The target is a dinitrogenase iron-molybdenum cofactor biosynthesis domain-containing protein from Eubacteriales, in whole or in part: MRIAVPSHNGDIYKSCANSRQFMIFEVEDERVVSIEKRYSFIKKPEAVADLLYEYNVSVLICNDIGSRTRKAIRDHHIELIPGVIGEVNDAVIRYLSGERIGVPEYMYTCFNDEN

The starting design is a 94-residue minibinder: SKKEELKEYKKFGKEFLKSKKKLKKVAFELAVSDKLSLLTLLNIFAIFEEGLKNDDDDEDEVDEDLFEAMKSAFEEAQKLMKKYPKIKKIVGLQ

In silico complex, binder last:
């Protein structure tokens, strides 16, 4: 399975749709077997979700996510874990350990549409 | 050096973008046959376009995120040119 996190300098970037970089963790048997960086420069909120789908991402861990990107993530059946702050590696390790992370209410709130 | 690599990526990106319209048309045809993602190509264009906005080789510092994105776009574009002769032919005519 693959976990993506919008990232900047090893930290979770605050805006999913505006993130230039995503760290993608390849996970086998609940272990990280590789990490790669992918880049997203298309200026459309939905494009991030479409790129992550093309990269076979099944889980997105992020902080803020706007309604357009959230809908596109849902339409691709990517598991969304929003409202996570801090270091990328820490968030992934905590997720894989079974810890409940993030803020579930962010699944339904429209704080910003990054258009 | 990173400055020299960035010059190469910018030079390549500039040439690659000259064929943007033709490449989009070929990519659309290939996407219909499920051979190439148009989205991947559009992302490569967006990276090169961003990297060329400040075409000043005398800048003191290199934006690391942009440098890595440019390197990634360069490598991906070369992979596409190897995989699809139509793409290589269009870019090679520049």
């Amino acid at each position: 399975m693959r976990i993506a996190v919008p990232s900047h300098n090893g930290d979770i970037y605050k805006s999913c749709a505006n993130s230039r970089q995503f760290m993608i963790f390849e996970v086998e048997d609940e272990r990280v077997v590789s990490i790669e960086k992918r880049y997203s420069f298309i200026k459309k909120p939905e494009a991030v979700a479409d790129l992550l789908y093309e990269y076979n991402v099944s889980v997105l861990i992020c902080n803020d996510i706007g309604s357009r990107t959230r809908k596109a993530i849902r339409d691709h059946h990517i598991e969304l874990i929003p409202g996570v702050i801090g270091e990328v590696n820490d968030a992934v390790i905590r997720y894989l350990s079974g810890e409940r992370i993030g803020v579930p209410e962010y699944m339904y709130t429209c704080f910003n549409d990054e258009n | 050096s990173k400055k020299e690599e960035l010059k190469e990526y910018k030079k390549f990106g500039k040439e690659f973008l000259k064929s943007k319209k033709k490449l989009k048309k070929v990519a659309f045809e290939l996407a219909v046959s499920d051979k190439l993602s148009l989205l991947t190509l559009l992302n490569i264009f967006a990276i090169f376009e961003e990297g060329l906005k400040n075409d000043d080789d005398d800048e003191d510092e290199v934006d690391e995120d942009l440098f890595e994105a440019m390197k990634s776009a360069f490598e991906e574009a070369q992979k596409l040119m190897k995989k699809y002769p139509k793409i290589k032919k269009i870019v090679g005519l520049q």

The site spans a target strand bearing Lys37, Arg38 and Tyr39, the following loop with Phe41 and Ile42, and a helix with Asp50, Leu51, Glu54 and Tyr55. Nearby loops supply His8 and Arg20. The binder meets this surface mainly with its second and third helices. All structures and binding effects described here are computed, not measured. Each variant is made from, and compared with, the best design so far, called the parent.

The first variant changes Glu68 to Lys in the binder's third helix, where the glutamate packs against target Tyr39. It is predicted to bind more weakly. The lysine still reaches Tyr39, but its positive charge lies near target Lys37, and repulsion is the likely cost.

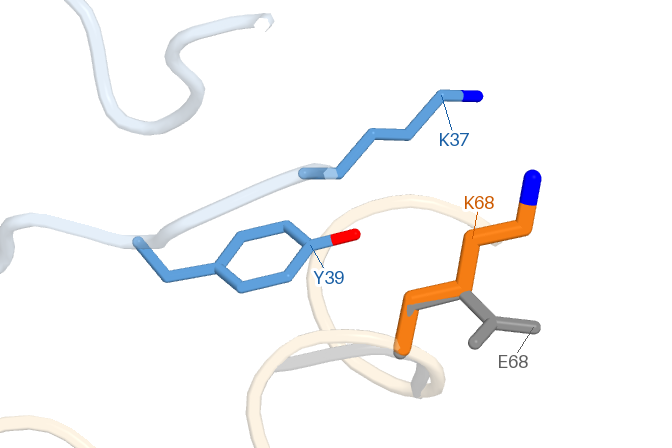
Glu68 to Lys beside target Lys37 and Tyr39, with the old side chain gray, the new one orange and target residues blue. Dashes in these pictures mark polar contacts in a single prediction; some don't hold up in repeat predictions, and the text doesn't count them.

One turn along, Ser72 also touches target Tyr39. Changing Ser72 to Phe is predicted to boost binding, and this variant becomes the parent. The ring lies against both Arg38 and Tyr39 of the target, probably burying surface that serine leaves open. The gain comes despite lost contacts elsewhere, including binder Asp63's salt bridge to target Arg20 and binder Asp65's hydrogen bond to target His8.

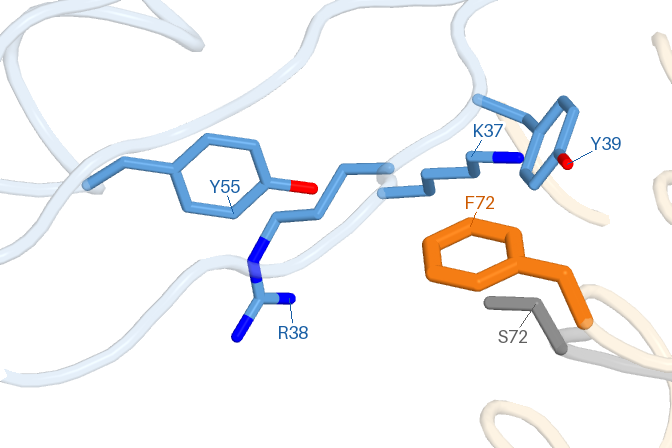
Ser72 to Phe, with target Lys37, Arg38, Tyr39 and Tyr55.

Binder Asp65, also in the third helix, now only grazes target His8 and Asn9. With Asp65 to Pro, computed binding goes down. Proline brushes target Tyr39, and binder Glu68 gains hydrogen bonds to target Gln21 and Tyr39. These contacts do not explain the decline, though proline may strain the helix.

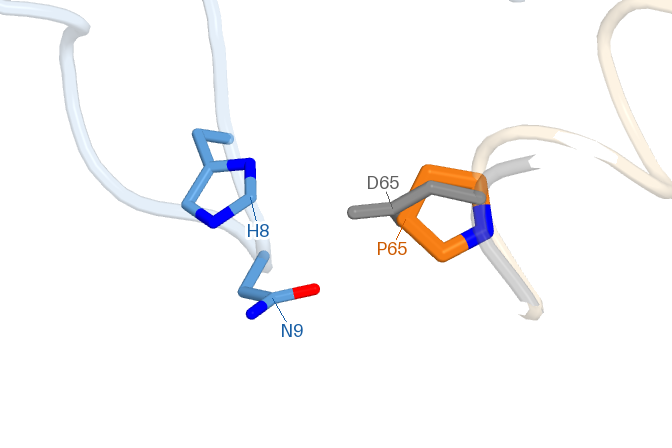
Asp65 to Pro, with target His8 and Asn9.

The next variant combines Asn43 to Leu with Ala69 to Leu. Asn43, in the second helix, hydrogen-bonds to the backbone of target Tyr39 and Phe41 and packs against Ile42, while Ala69 rests on the Tyr39 and Phe41 side chains. The variant is predicted to bind much more weakly. The binder adopts another pose, with Leu43 against target Phe25, Val32, Asn89 and Ile93, and Leu69 against Met23. Lost hydrogen bonds or crowding at position 69 could each dislodge it.

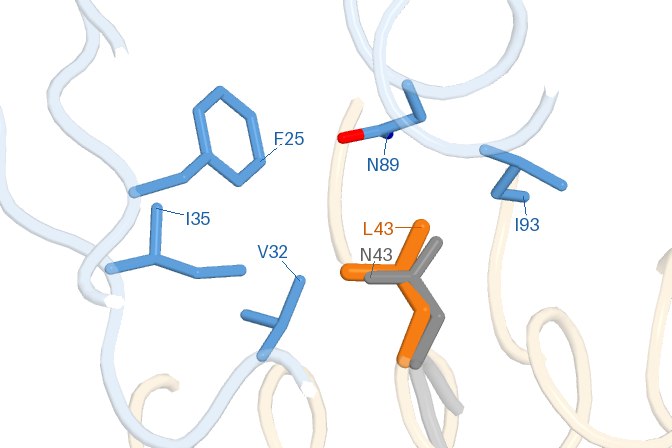
Asn43 to Leu, with target Phe25, Val32, Ile35, Asn89 and Ile93.

Asn43 to Tyr alters the same backbone-binding residue, this time alongside Glu76 to Met, at a third-helix position that just reaches target Arg38. Computed binding falls steeply, and no reliable binding arrangement emerges. Tyrosine may be too long for asparagine's place against the backbone, although the methionine's share is unknown.

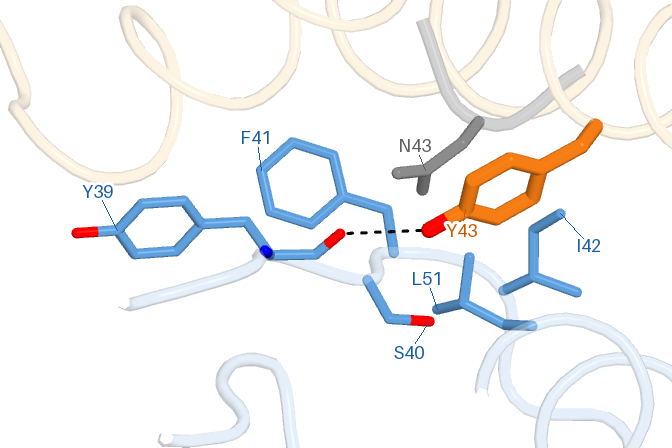
Asn43 to Tyr, with target Tyr39, Ser40, Phe41, Ile42 and Leu51.

Leu38 to Ser, in the second helix, and Asp57 to Glu, in a loop, replace binder residues that have no lasting contact with the target. The pair is predicted to bind more tightly, and both substitutions are carried forward. Neither new residue engages the target either, so the contacts leave the gain unexplained.

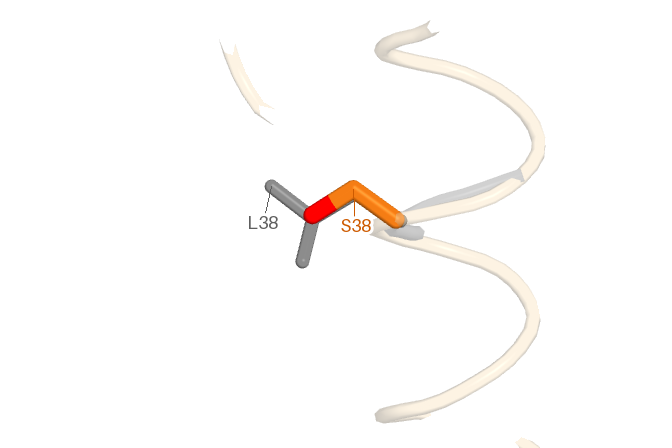
Leu38 to Ser, with no target residue close enough to be drawn.

In the second helix, Ile47 packs against target Phe41. Changing Ile47 to Trp is predicted to diminish binding greatly, and the model finds no dependable pose. The space beside Phe41 probably suits a compact hydrophobic group and cannot take an indole ring.

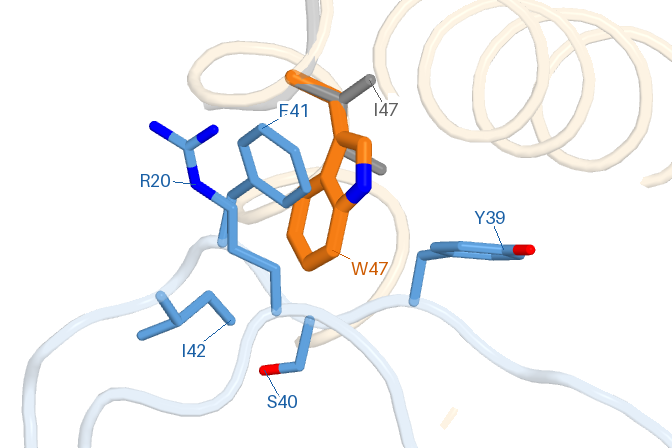
Ile47 to Trp, with target Arg20, Tyr39, Ser40, Phe41 and Ile42.

Ile47 to Phe places a smaller ring at that Phe41 contact, and is paired with Phe72 to Tyr, at the contact with target Arg38 and Tyr39. Computed binding drops sharply, again without a trustworthy pose. Crowding at position 47 would agree with the tryptophan result, but the added hydroxyl at 72 may contribute.

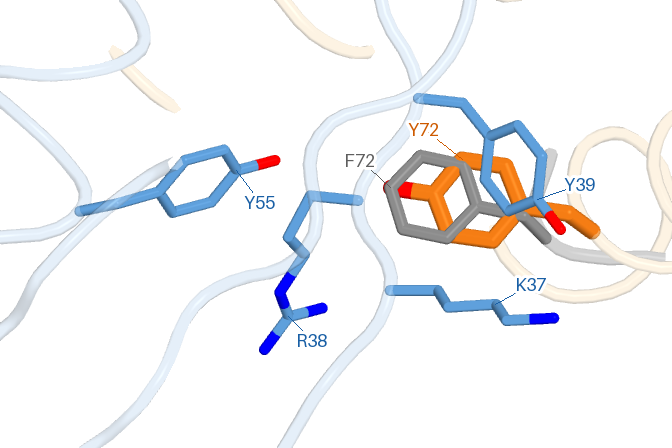
Phe72 to Tyr, with target Lys37, Arg38, Tyr39 and Tyr55.

Asp65 to Ser and Ala69 to Met alter, respectively, the light touch on target His8 and Asn9 and the packing on target Tyr39 and Phe41. This variant is predicted to bind more weakly. Ser65 makes no persistent contact, Met69 keeps both aromatic partners, and binder Glu76 gains a salt bridge to target Arg38. The cause is unclear, though both this variant and the proline one remove the acid at 65.

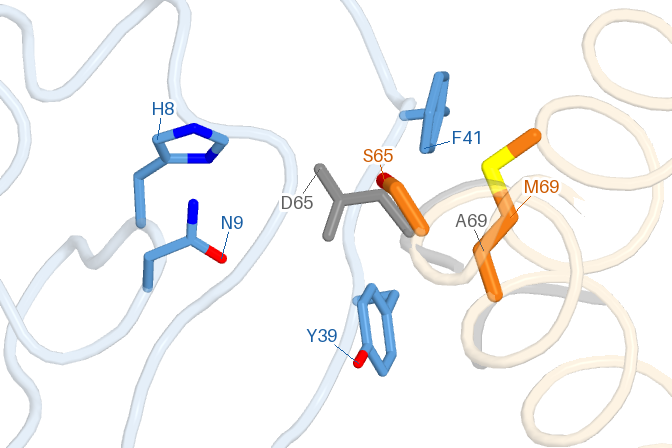
Ala69 to Met and Asp65 to Ser, with target His8, Asn9, Tyr39 and Phe41.

Thr40 to Ile changes a second-helix residue with no regular target partner, while Phe72 to Ser removes the ring lying on target Arg38 and Tyr39. Computed binding goes down. Ile40 only skims target Tyr55, and Ser72 keeps Tyr39 but loses Arg38. Although binder Asp63 recovers its salt bridge to target Arg20, the result fits the earlier evidence for phenylalanine at 72.

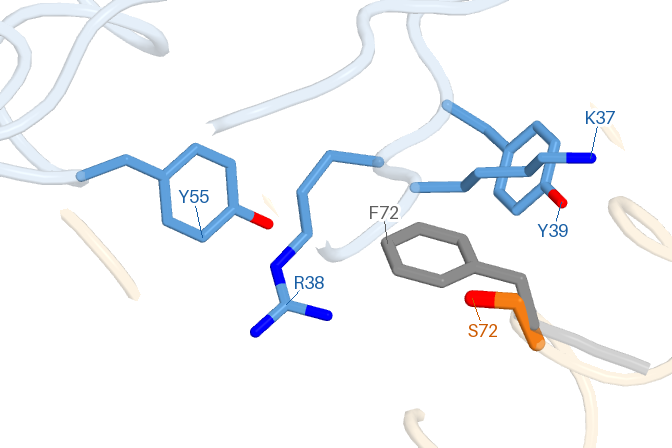
Phe72 to Ser, with target Lys37, Arg38, Tyr39 and Tyr55.

Binder Glu50, in the second helix, forms a salt bridge with target Arg20 and packs on Phe41, whereas binder Glu76 lies at the fringe of target Arg38. Glu50 to Leu with Glu76 to Leu is predicted to diminish binding severely. Leu50 preserves the Phe41 contact but cannot pair with arginine, and Leu76 makes no lasting contact. Removing acids near these positive charges is the likely cost.

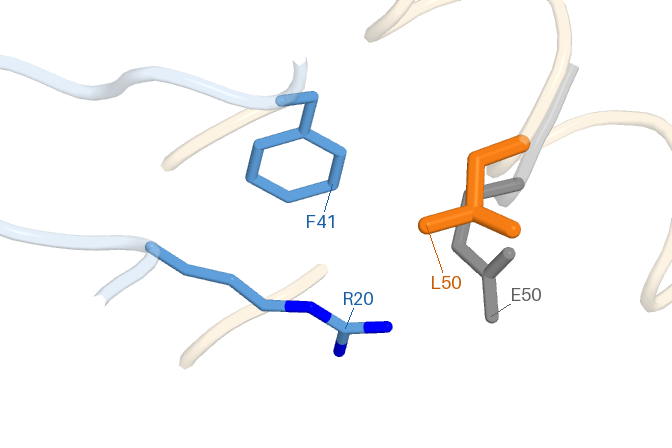
Glu50 to Leu, with target Arg20 and Phe41.

Phe72 to Trp, made alone, enlarges the ring that covers target Arg38 and Tyr39. The variant is predicted to bind more weakly. Tryptophan retains only Tyr39, and although the second helix picks up other contacts, binder Lys35 loses its hold on target Asp50 and Glu54. The larger ring seems to fit less well and may nudge the whole binder.

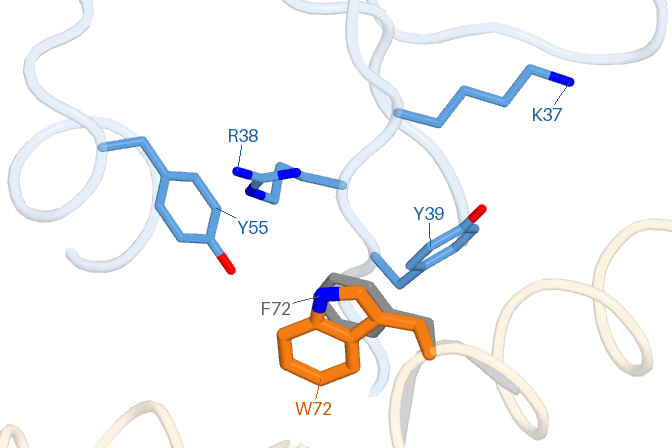
Phe72 to Trp, with target Lys37, Arg38, Tyr39 and Tyr55.

Ala46 to Asp and Glu50 to Tyr change two second-helix residues that pack on target Phe41, the latter also pairing with target Arg20. Computed binding goes far down, and the binder shifts. Asp46 leaves Phe41, Tyr50 touches it but makes no salt bridge, and binder Lys35 parts from target Asp50 and Glu54. A charge beside the ring and the lost ion pair are both plausible causes.

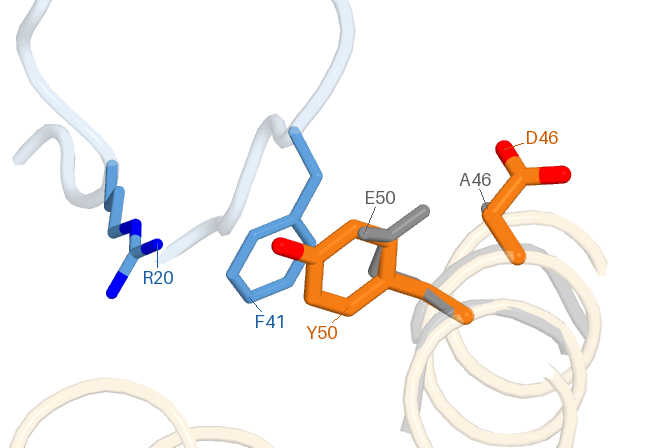
Glu50 to Tyr and Ala46 to Asp, with target Arg20 and Phe41.

Asn43 to Ser shortens the residue bonded to the target backbone at Tyr39 and Phe41, and Ala46 to Glu replaces a methyl group resting on Phe41. Together they are predicted to bind far more weakly. Ser43 keeps the hydrogen bond to Tyr39 but not to Phe41. Glu46 still packs on Phe41, perhaps at the price of shielding its charge from water.

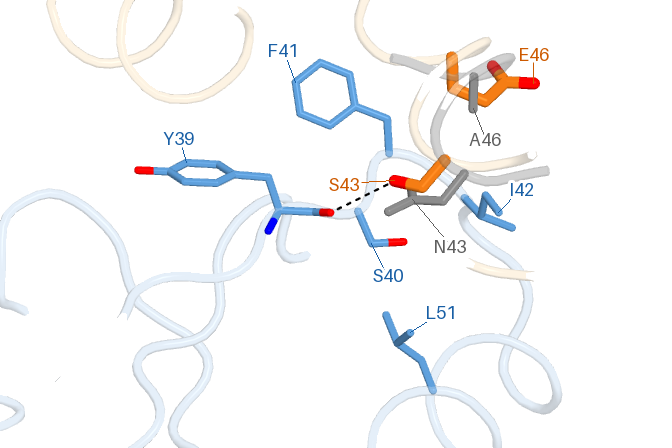
Asn43 to Ser and Ala46 to Glu, with target Tyr39, Ser40, Phe41, Ile42 and Leu51.

Against the target's helix, binder Leu36 touches Glu54 and Tyr55, and binder Leu39 touches Asp50 and Leu51. Leu36 to Val with Leu39 to Trp is predicted to diminish binding. Trp39 extends to target Ile42, Lys44 and Ala47 and hydrogen-bonds to Asp50, but Val36 loses contact, and binder Lys35 slips off target Glu54. The wider reach apparently fails to repay those losses.

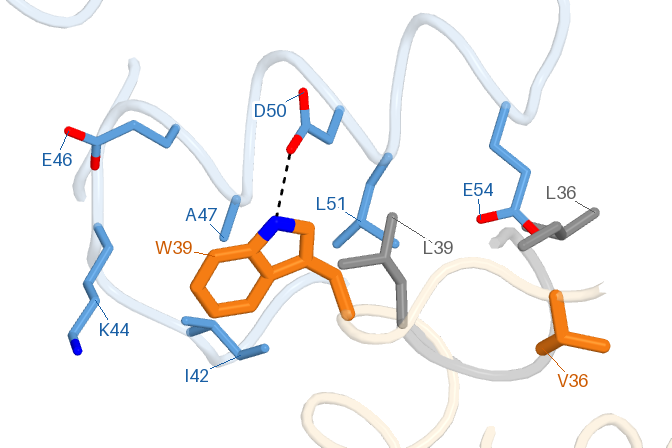
Leu39 to Trp and Leu36 to Val, with target Ile42, Lys44, Ala47, Asp50, Leu51 and Glu54.

Binder Lys35, in the second helix, packs against target Asp50 and Glu54 and forms a salt bridge with the former. Lys35 to Pro is combined with Asn43 to His, at the contact with the target backbone. Computed binding falls a long way. Pro35 touches only Glu54, and His43 bonds to the backbone of Phe41 but not Tyr39. Like serine, histidine appears to do only part of asparagine's job, though the missing salt bridge may matter as well.

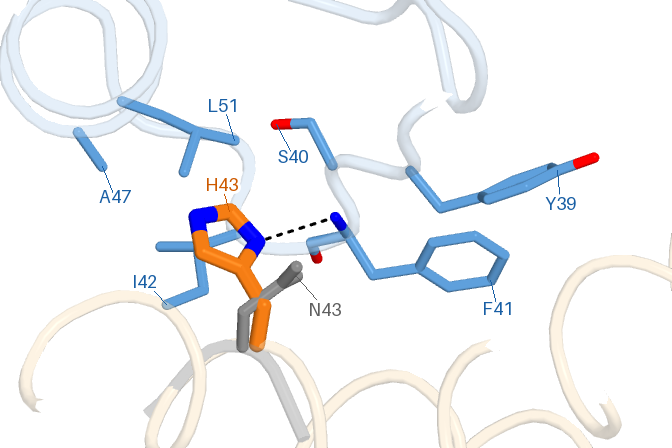
Asn43 to His, with target Tyr39, Ser40, Phe41, Ile42, Ala47 and Leu51.

In the third helix, Leu66 currently has no stable target contact, and Ala69 sits on target Tyr39 and Phe41. Leu66 to Met with Ala69 to Glu is predicted to bind more tightly, giving a new parent. Met66 stays clear of the target, Glu69 packs on both rings, and binder Glu76 gains a salt bridge to target Arg38. Extra negative charge may suit this basic region, but the two substitutions cannot be credited separately. The same salt bridge arose in the Met69 variant, so it alone is unlikely to explain the gain.

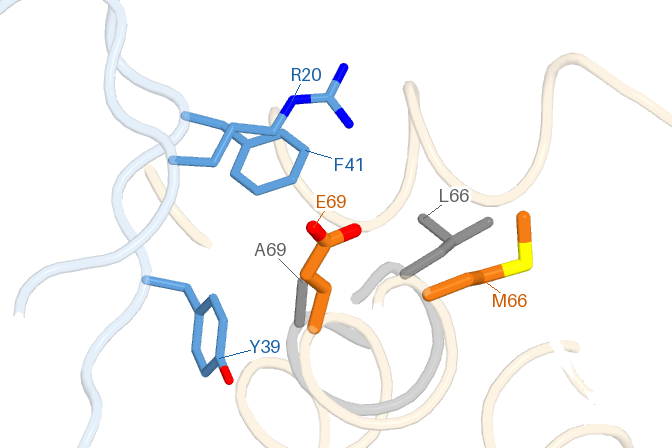
Ala69 to Glu and Leu66 to Met, with target Arg20, Tyr39 and Phe41.

Lys35 to Arg and Leu39 to Arg alter the binder's salt bridge to target Asp50 and its packing on Asp50 and Leu51. The pair is predicted to diminish binding greatly. Arg39 takes over the salt bridge but loses Leu51, while Arg35 scarcely reaches Asp50. In effect, the variant seems to relocate an ion pair while surrendering a hydrophobic contact.

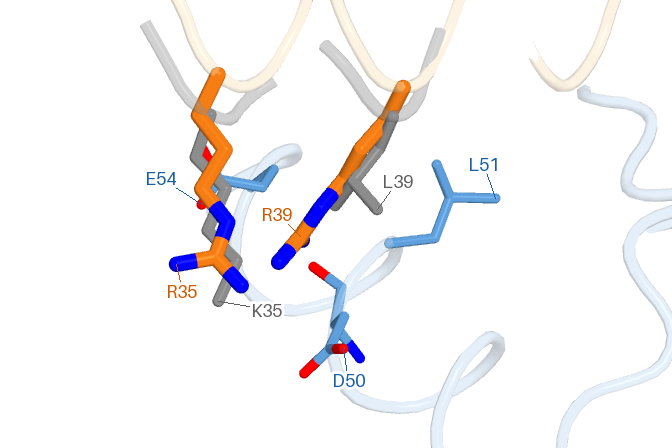
Leu39 to Arg and Lys35 to Arg, with target Asp50, Leu51 and Glu54.

Phe72 to Ile and Glu76 to Ala replace the ring on target Arg38 and Tyr39 and the acid now paired with Arg38. Computed binding drops steeply. The binder settles in a different pose, with Ile72 against target Asn9 and Ala76 out of contact. Losing both holds on Arg38 probably releases the third helix from the strand.

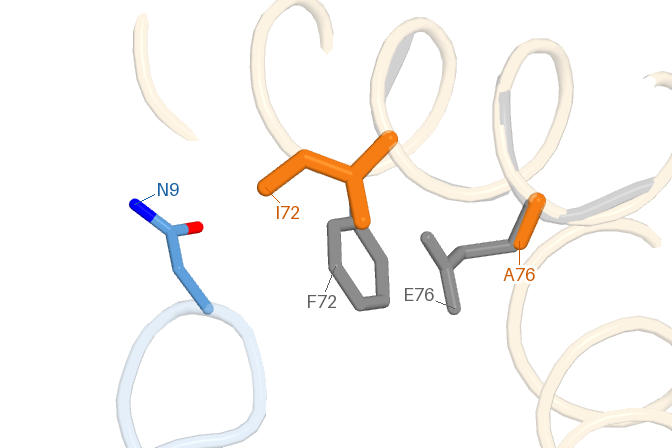
Phe72 to Ile and Glu76 to Ala, with target Asn9.

The best design carries Leu38 to Ser, Asp57 to Glu, Leu66 to Met, Ala69 to Glu and Ser72 to Phe. It has a confidently modelled interface and is predicted to bind much more tightly than the starting design: SKKEELKEYKKFGKEFLKSKKKLKKVAFELAVSDKLSSLTLLNIFAIFEEGLKNDDEDEDEVDEDMFEEMKFAFEEAQKLMKKYPKIKKIVGLQ

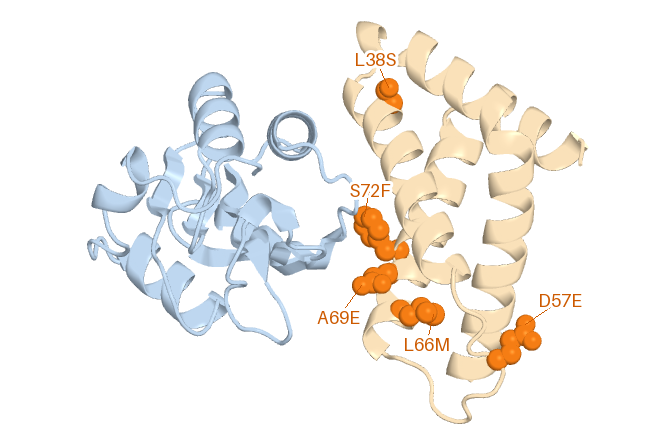
The final complex, with the target pale blue, the binder pale orange and side chains that differ from the start as orange spheres.

For this target, the predictions favor a binder built around the target's Tyr39 and Phe41. Binder position 43 is best served by asparagine, which bonds to the backbone of both, although every replacement came with a second substitution. Target Phe41 suits compact hydrophobic neighbors, alanine at binder position 46 and isoleucine at 47. Phenylalanine at 72 covers target Arg38 and Tyr39, and its benefit is the only one isolated by a single substitution.

Around this core, the predictions favor matched charges: glutamates at binder positions 50 and 76 for target Arg20 and Arg38, glutamates at 68 and 69 along Tyr39, aspartate at 65 near His8, and lysine at 35 for target Asp50. Leucines at 36 and 39 supply packing against the target's helix. The changes to avoid are aromatic bulk at 47, tryptophan at 72, positive charge at 68 and proline at 65, and probably also acids at 46 and any loss of the Arg20 salt bridge made by position 50.